Designing a minibinder against a Novosphingobium sigma factor

How do you get a small protein to hold a surface that is part grease and part charge? Oily side chains like to be buried, while charged ones give up their water reluctantly unless a partner is waiting. That is the problem posed by our target, a sigma-70 family RNA polymerase sigma factor from Novosphingobium. Every structure here is predicted, and every verdict on binding is computed from those structures, not measured.

Here is the target: MTRWRRSPWLGLTFSRDRPQSAGQGQSARFASLILPHLDSAWRYARYLCRDDGPAEDIVQDAFERALKAIDQCRGDPRAWLFAILRNCHHDWARAHARAATNGSDDELAEFAAPDDQHSLAEMADLRQMIEALPEPFREALVLRELEELTYRDIAAVTSAPIGTVMSRLARARQMLGVLLRDEGTPDKKRGEA

And here is our 89-residue starting binder: RREIFRFLLQNSDKIAEVLRKSSDVFIVLSFLLVIGFENGDDDGDDEVEILKEVLEILLNLIATTDDKEERRALRGLFKVVLRAYRRVR

The predicted pose of the binder on its target:
Amino acid sequence: MTRWRRSPWLGLTFSRDRPQSAGQGQSARFASLILPHLDSAWRYARYLCRDDGPAEDIVQDAFERALKAIDQCRGDPRAWLFAILRNCHHDWARAHARAATNGSDDELAEFAAPDDQHSLAEMADLRQMIEALPEPFREALVLRELEELTYRDIAAVTSAPIGTVMSRLARARQMLGVLLRDEGTPDKKRGEA
Amino acid sequence: RREIFRFLLQNSDKIAEVLRKSSDVFIVLSFLLVIGFENGDDDGDDEVEILKEVLEILLNLIATTDDKEERRALRGLFKVVLRAYRRVR
């Protein structure tokens, strides 16, 4: 399977037979249950933060917490991880809200101006529209449409009643629909009539 | 890849201290060196799998190290490896 074959130094750095500590079972469970969701975790964190820098910190913090708490993982591992990610993001947001009250927003603005968004085509336009949504609607939309979580799992991740999740999704879709029409719609067109 | 080598060079003293305490960091550096030397002949599948193993090893090292400076260096390396993972995906 691995192209970089088991080289000679692999025998010297034989990591598989390291001393068996109490943490090896947790490490194996983390690798099987959580690590496969790295891309999803990154995508969700990026939509929460609107910025790659904070998203990296949040993913790292969430994975550290998830490794320590892996024995408490119940139900869907991905939804469990997203709940941890959301908590990490809220901790980050509170810390930066306090800084914004005391200092300038220039440091946040510097982090929020990435070059990459300029080079993307239709995906960049959709991403920008999603990022323009207020947080509760943005996260519900991302969790449902991009990560395909069930309404029950979204309710668990966001700590909201299912009815609230459904109303948030309905409003998010309505807001996104307005943004999409605003791009190319002549004002006099009433297609239905 | 150049970010990984630049990070290693800029933080070599701190990483050397961690290497003396843990063979797992030596394994991580060996993986990174293999990726750097064999980059021109691989597809992305092997590199992605190696980077995932490196990320897992780094998380375990971060969880088990007691020294704050070593933990900070390991967290920096984790971010560099995470960025490399994203670029090959």

The model cannot place this binder with confidence. We compare each candidate with the parent sequence, meaning the best design so far, and all mutations are in the binder.

We begin with S30D, in helix 3, and predicted binding strength seems higher than for the start. A pose emerges, with the aspartate just brushing target W9 and L12. So faint a touch hardly explains the gain, but we carry S30D forward.

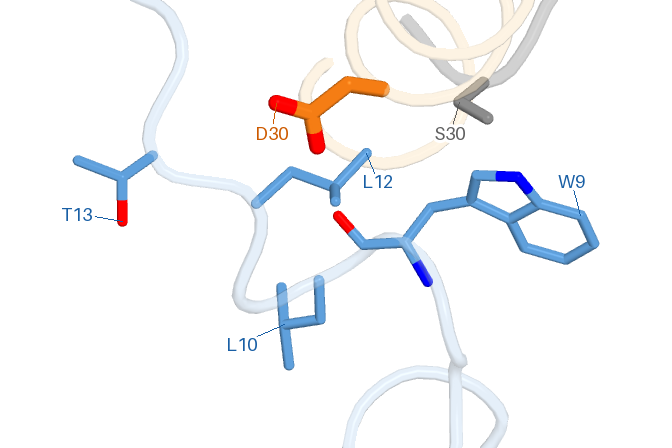
S30D near target W9 and L12, with the old side chain gray, the new one orange and target residues blue. The close-ups each come from a single predicted structure, whose polar contacts are dashed; the text follows the consensus of the predictions, so the two can differ.

With G36E and F37E in a loop, plus K52E and E56Q in helix 4, the binder is predicted to grip far worse. No reliable pose remains. In the parent sequence, the loop pair has no steady contact, K52 grazes target L35, and binder E56 forms a salt bridge with target R18. Every mutation adds or alters a charge, and we cannot separate their effects.

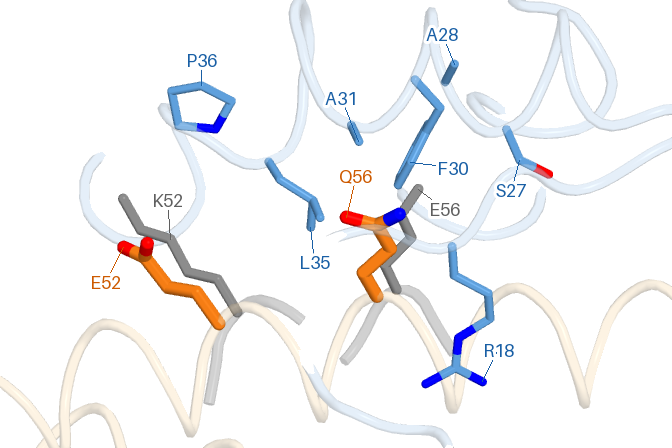
E56Q and K52E with target R18, S27 and L35.

If I had to sum up the prediction for D24N, D30R, F37W and R75Y, it'd be much worse. The pose becomes uncertain. The first three positions had little or no contact, but R75, in helix 5, had packed against target Q60, hydrogen-bonded to it through backbone and paired with target E64. Tyrosine lacks the charge for that pairing, making it one suspect.

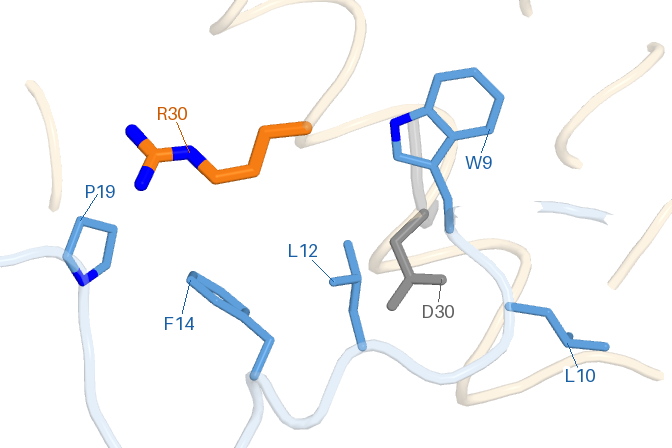
D30R, laid onto the earlier pose, near target W9 and L12.

With E53R, I57L and I62T in helix 4 and R86E in helix 5, predicted affinity falls sharply. Again the model cannot place the binder. E53 had skimmed target R18, I62 had rested on target E64, and R86 had lain against target W42 while bridging to target E56. A glutamate at 86 would face a like charge, though the other mutations may contribute.

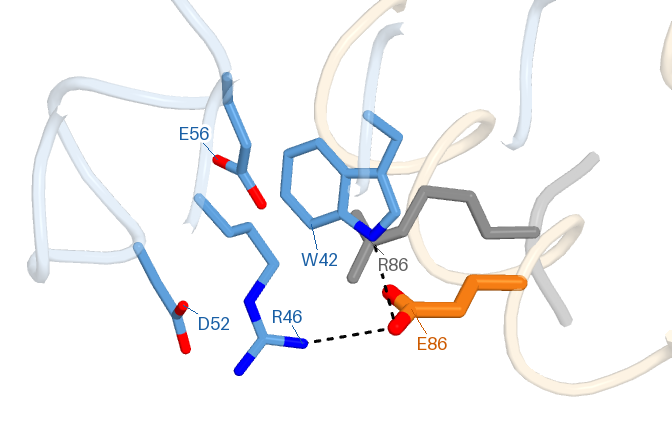
R86E with target W42, D52 and E56.

R86Y, on its own, is predicted to be a strongly affinity-reducing change. Here one mutation is enough to lose the pose. Tyrosine could plausibly pack against target W42 but cannot form the salt bridge to target E56, so I infer that this acidic patch wants the positive charge.

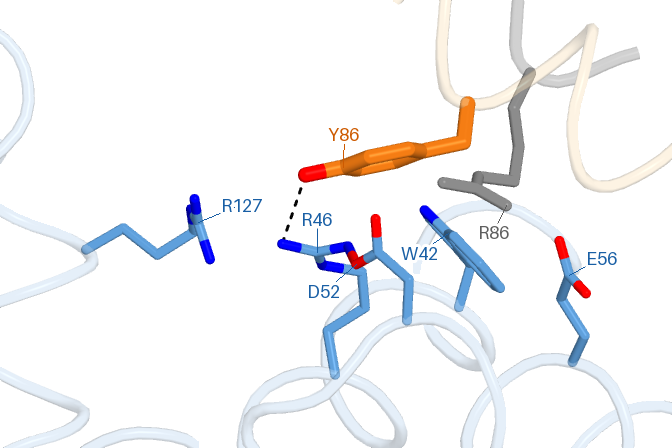
R86Y with target W42, D52 and E56.

Bottom line on F78W, in helix 5: greatly improved binding, as modelled. Both rings pack against target Q60, while the pose shifts and binder L33 leaves target W9. The broader indole may fill the space better, although the contacts alone don't show why. This becomes the parent sequence.

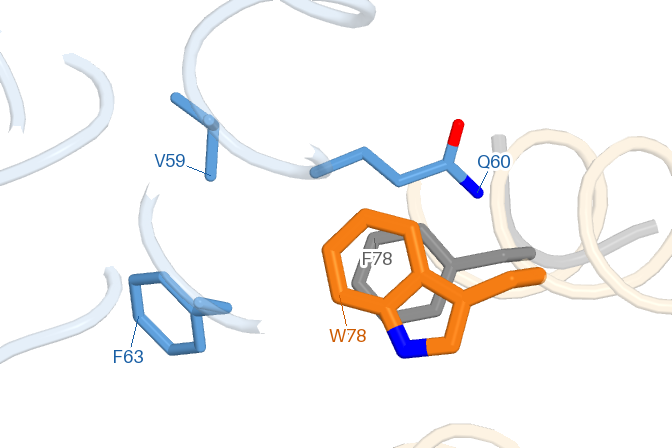
F78W with target V59, Q60 and F63.

Predicted binding strength for F5L, in helix 1, seems level with the parent sequence. Neither side chain makes steady contact. The pose shifts to bring binder K52 against target L35, without evident benefit, and we keep phenylalanine.

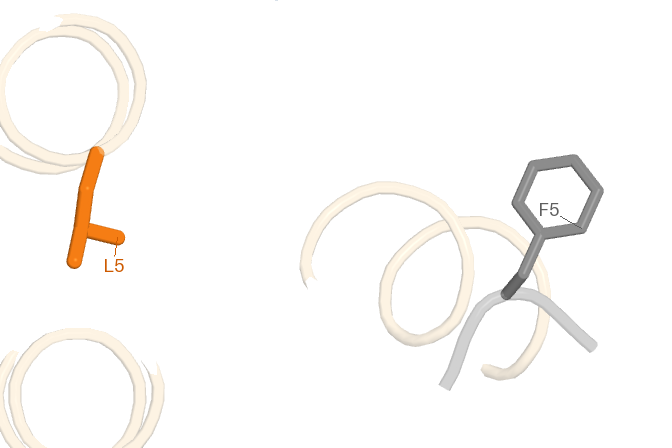
F5L, with the old binder laid onto the new pose and no target residue near enough to draw.

With K79Y, in helix 5, the binder is expected to grip far worse. The lysine had bridged to target D57 and packed on target Q60; with tyrosine, no dependable pose is found. As at position 86, trading a positive charge for a ring probably strands an acidic partner.

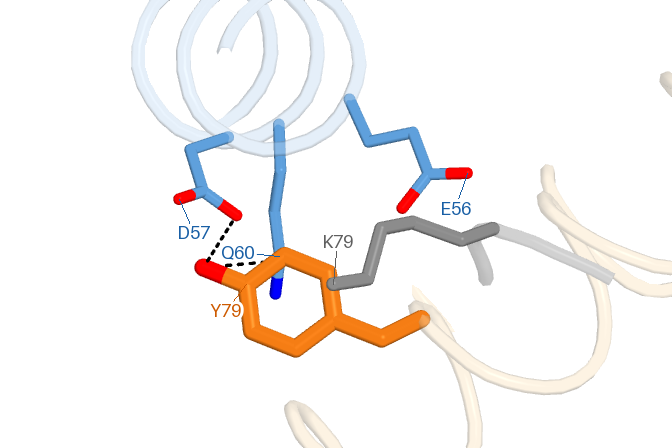
K79Y with target E56, D57 and Q60.

My summary of the prediction for F31W, F37E, E53W and W78K is much worse. The pose dissolves. Binder F31 and F37 had no steady contact, but E53W removes the acid that paired with target R18, and W78K takes the ring away from target Q60. Either could matter.

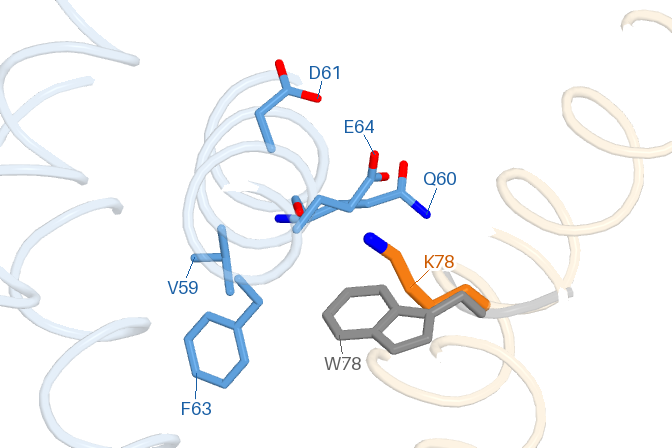
W78K, laid onto the earlier pose, with target V59, Q60 and F63.

With D24E, L59I, N60D and R89Y introduced, computed affinity drops steeply. This time we get a shifted pose. In helix 4, I59 still packs on target F30, F63 and E64, and D60 keeps the hydrogen bond to target S27. E24 grazes target P19. At the binder's tip, Y89 rests on target D39 where arginine made a salt bridge, a possible cost that this candidate doesn't isolate.

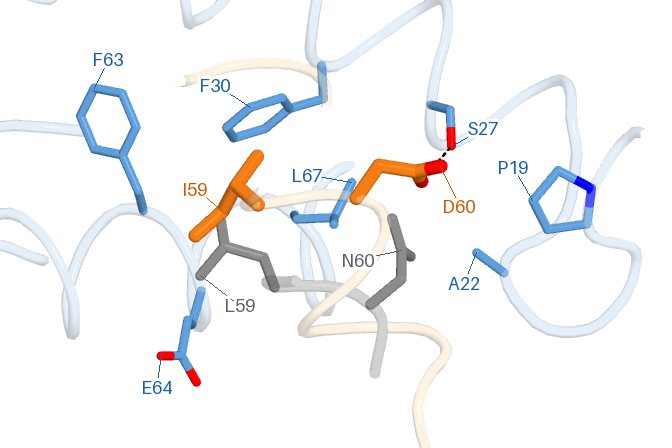
L59I and N60D with target S27, F30, F63 and E64.

D13E, in helix 2, is predicted to be affinity-neutral. The acid grows by one carbon, neither version engages the target, and the parent sequence stays.

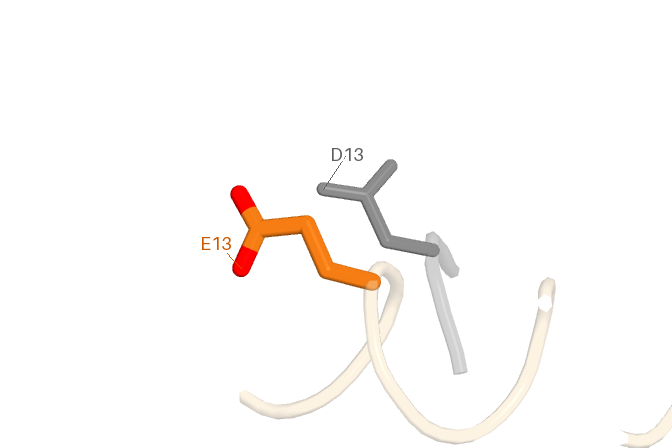
D13E, with no target residue close enough to draw.

Bottom line on D13E combined with V18Y, L33E and A63Q: improved predicted binding. The pose shifts, and the first three positions stay out of steady contact. In helix 4, alanine 63 had only grazed target L67; glutamine packs against it and hydrogen-bonds to the backbone of target E64. That longer polar reach is a plausible explanation, but it is untested alone. We carry all four mutations forward.

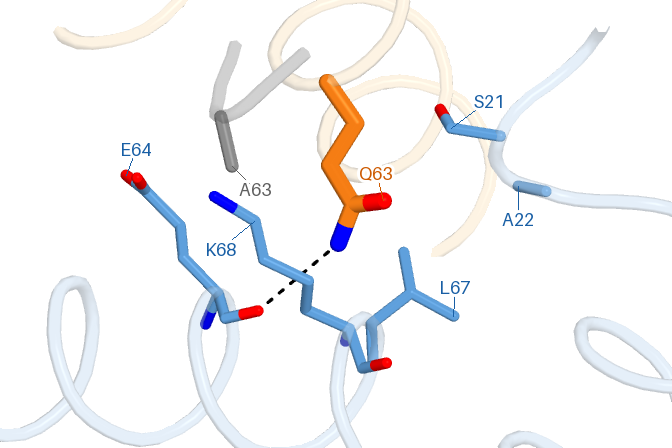
A63Q, with the old binder laid onto the new pose, near target E64 and L67.

Computed binding strength for N60V seems level with the new parent sequence. Valine gives up the hydrogen bond to target S27 and only skims S27 and L67, while the shifted pose gives binder R75 a hydrogen bond to target Q60. Perhaps these offset each other. We keep asparagine.

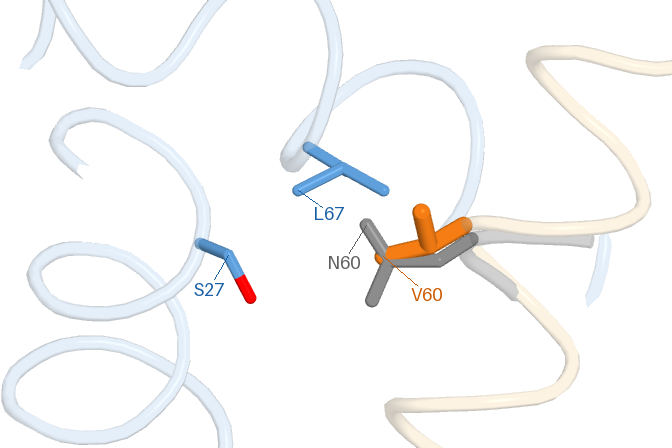
N60V, with the old binder laid onto the new pose, near target S27 and L67.

With L9F, Q10K, I62T and L82N, the binder is predicted to grip worse. The helix 1 pair makes no steady contact, and position 62 only light ones. In helix 5, L82 had packed on target L38 and E56, whereas asparagine just brushes target L38 and V59. As the pose shifts, binder W78 gains target L38 but binder Y85 loses target D39. A small polar residue may suit this oily spot poorly, though it shares the blame.

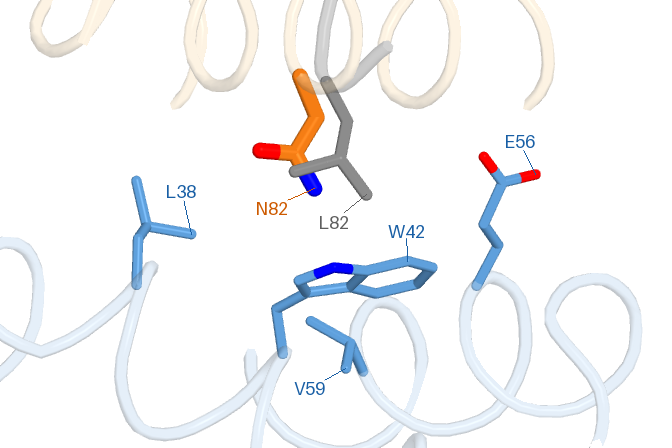
L82N with target L38, E56 and V59.

In a word, the prediction for L82F is neutral. The ring retains target L38 and E56 and adds W42 and V59. In the shifted pose binder R86 gains packing on target E56, but binder W78 loses target V59 and F63. The two rings may compete for space, and leucine stays.

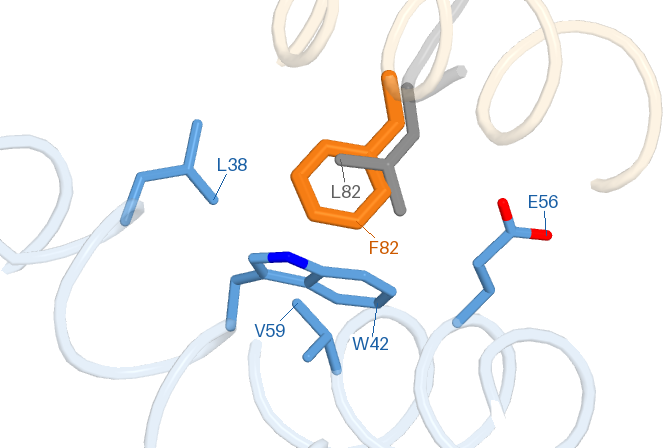
L82F with target L38, W42, E56 and V59.

With S22V introduced, in a loop, predicted affinity holds steady. Neither residue engages the target. The pose shifts and binder R75 gains a hydrogen bond to target Q60, but the parent sequence stands.

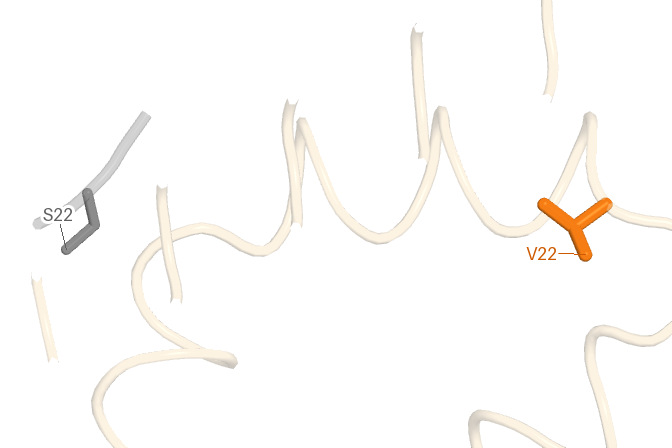
S22V, with the old binder laid onto the new pose and no target residue within drawing range.

Together, R6L, E56H, E70K and Y85W are computed to be affinity-neutral. Positions 6 and 70 make no steady contact. Histidine 56 keeps a hydrogen bond to target S27, adds one to its backbone, and packs on target S27, F30, A31 and L35. Tryptophan 85 reaches target W42 but loses tyrosine's hydrogen bond to target D39. The pose shifts, bringing binder R86 against target D52. Extra contacts bring no clear gain, so none of this is kept.

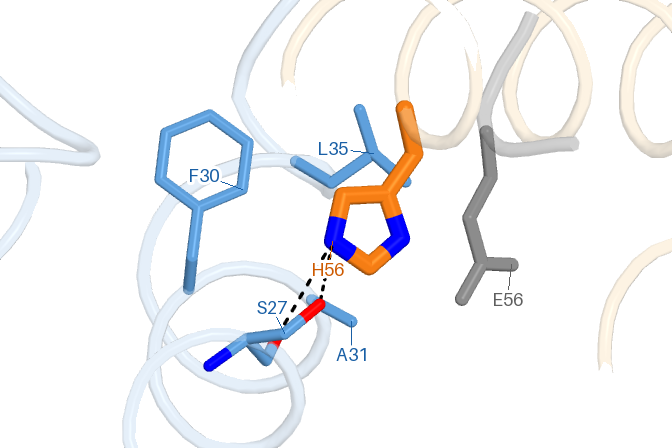
E56H with target S27, F30, A31 and L35.

Our best design therefore carries D13E, V18Y, S30D, L33E, A63Q and F78W. It has a confidently modelled interface and is predicted to bind far better than the start.

Its sequence is: RREIFRFLLQNSEKIAEYLRKSSDVFIVLDFLEVIGFENGDDDGDDEVEILKEVLEILLNLIQTTDDKEERRALRGLWKVVLRAYRRVR

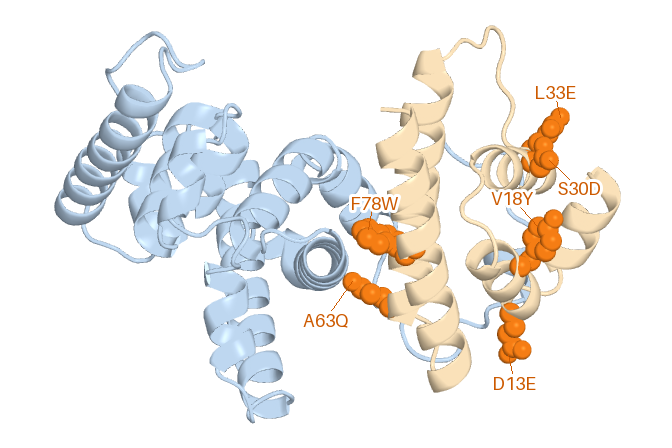
The final complex, with the target pale blue, the binder pale orange and side chains that differ from the start as orange spheres.

So what does this target want? The predictions favor an interface carried by binder helices 4 and 5. They favor positive side chains facing the target's acids: K79 at D57, and R86 at D52 and E56, beside W42. Binder R75 and R83 add salt bridges to target E64 and E56, though neither is tested alone. They also favor a large aromatic at 78, where tryptophan covers target V59, Q60 and F63, and probably a hydrophobic residue at 82, against target L38.

Around that core, binder L59 packs on target F30 and F63, Q63 reaches the backbone of target E64, and Y85 hydrogen-bonds to target D39. Binder I35, V54, I57 and L61 give oily support to target W4, W9, L10 and F14. Position 60 tolerates losing its hydrogen bond, and the mutations tried alone at 5, 13 and 22 make little difference. Above all, the predictions argue against trading the charges at 79 and 86 for tyrosine, and against assuming that more contacts mean a better binder.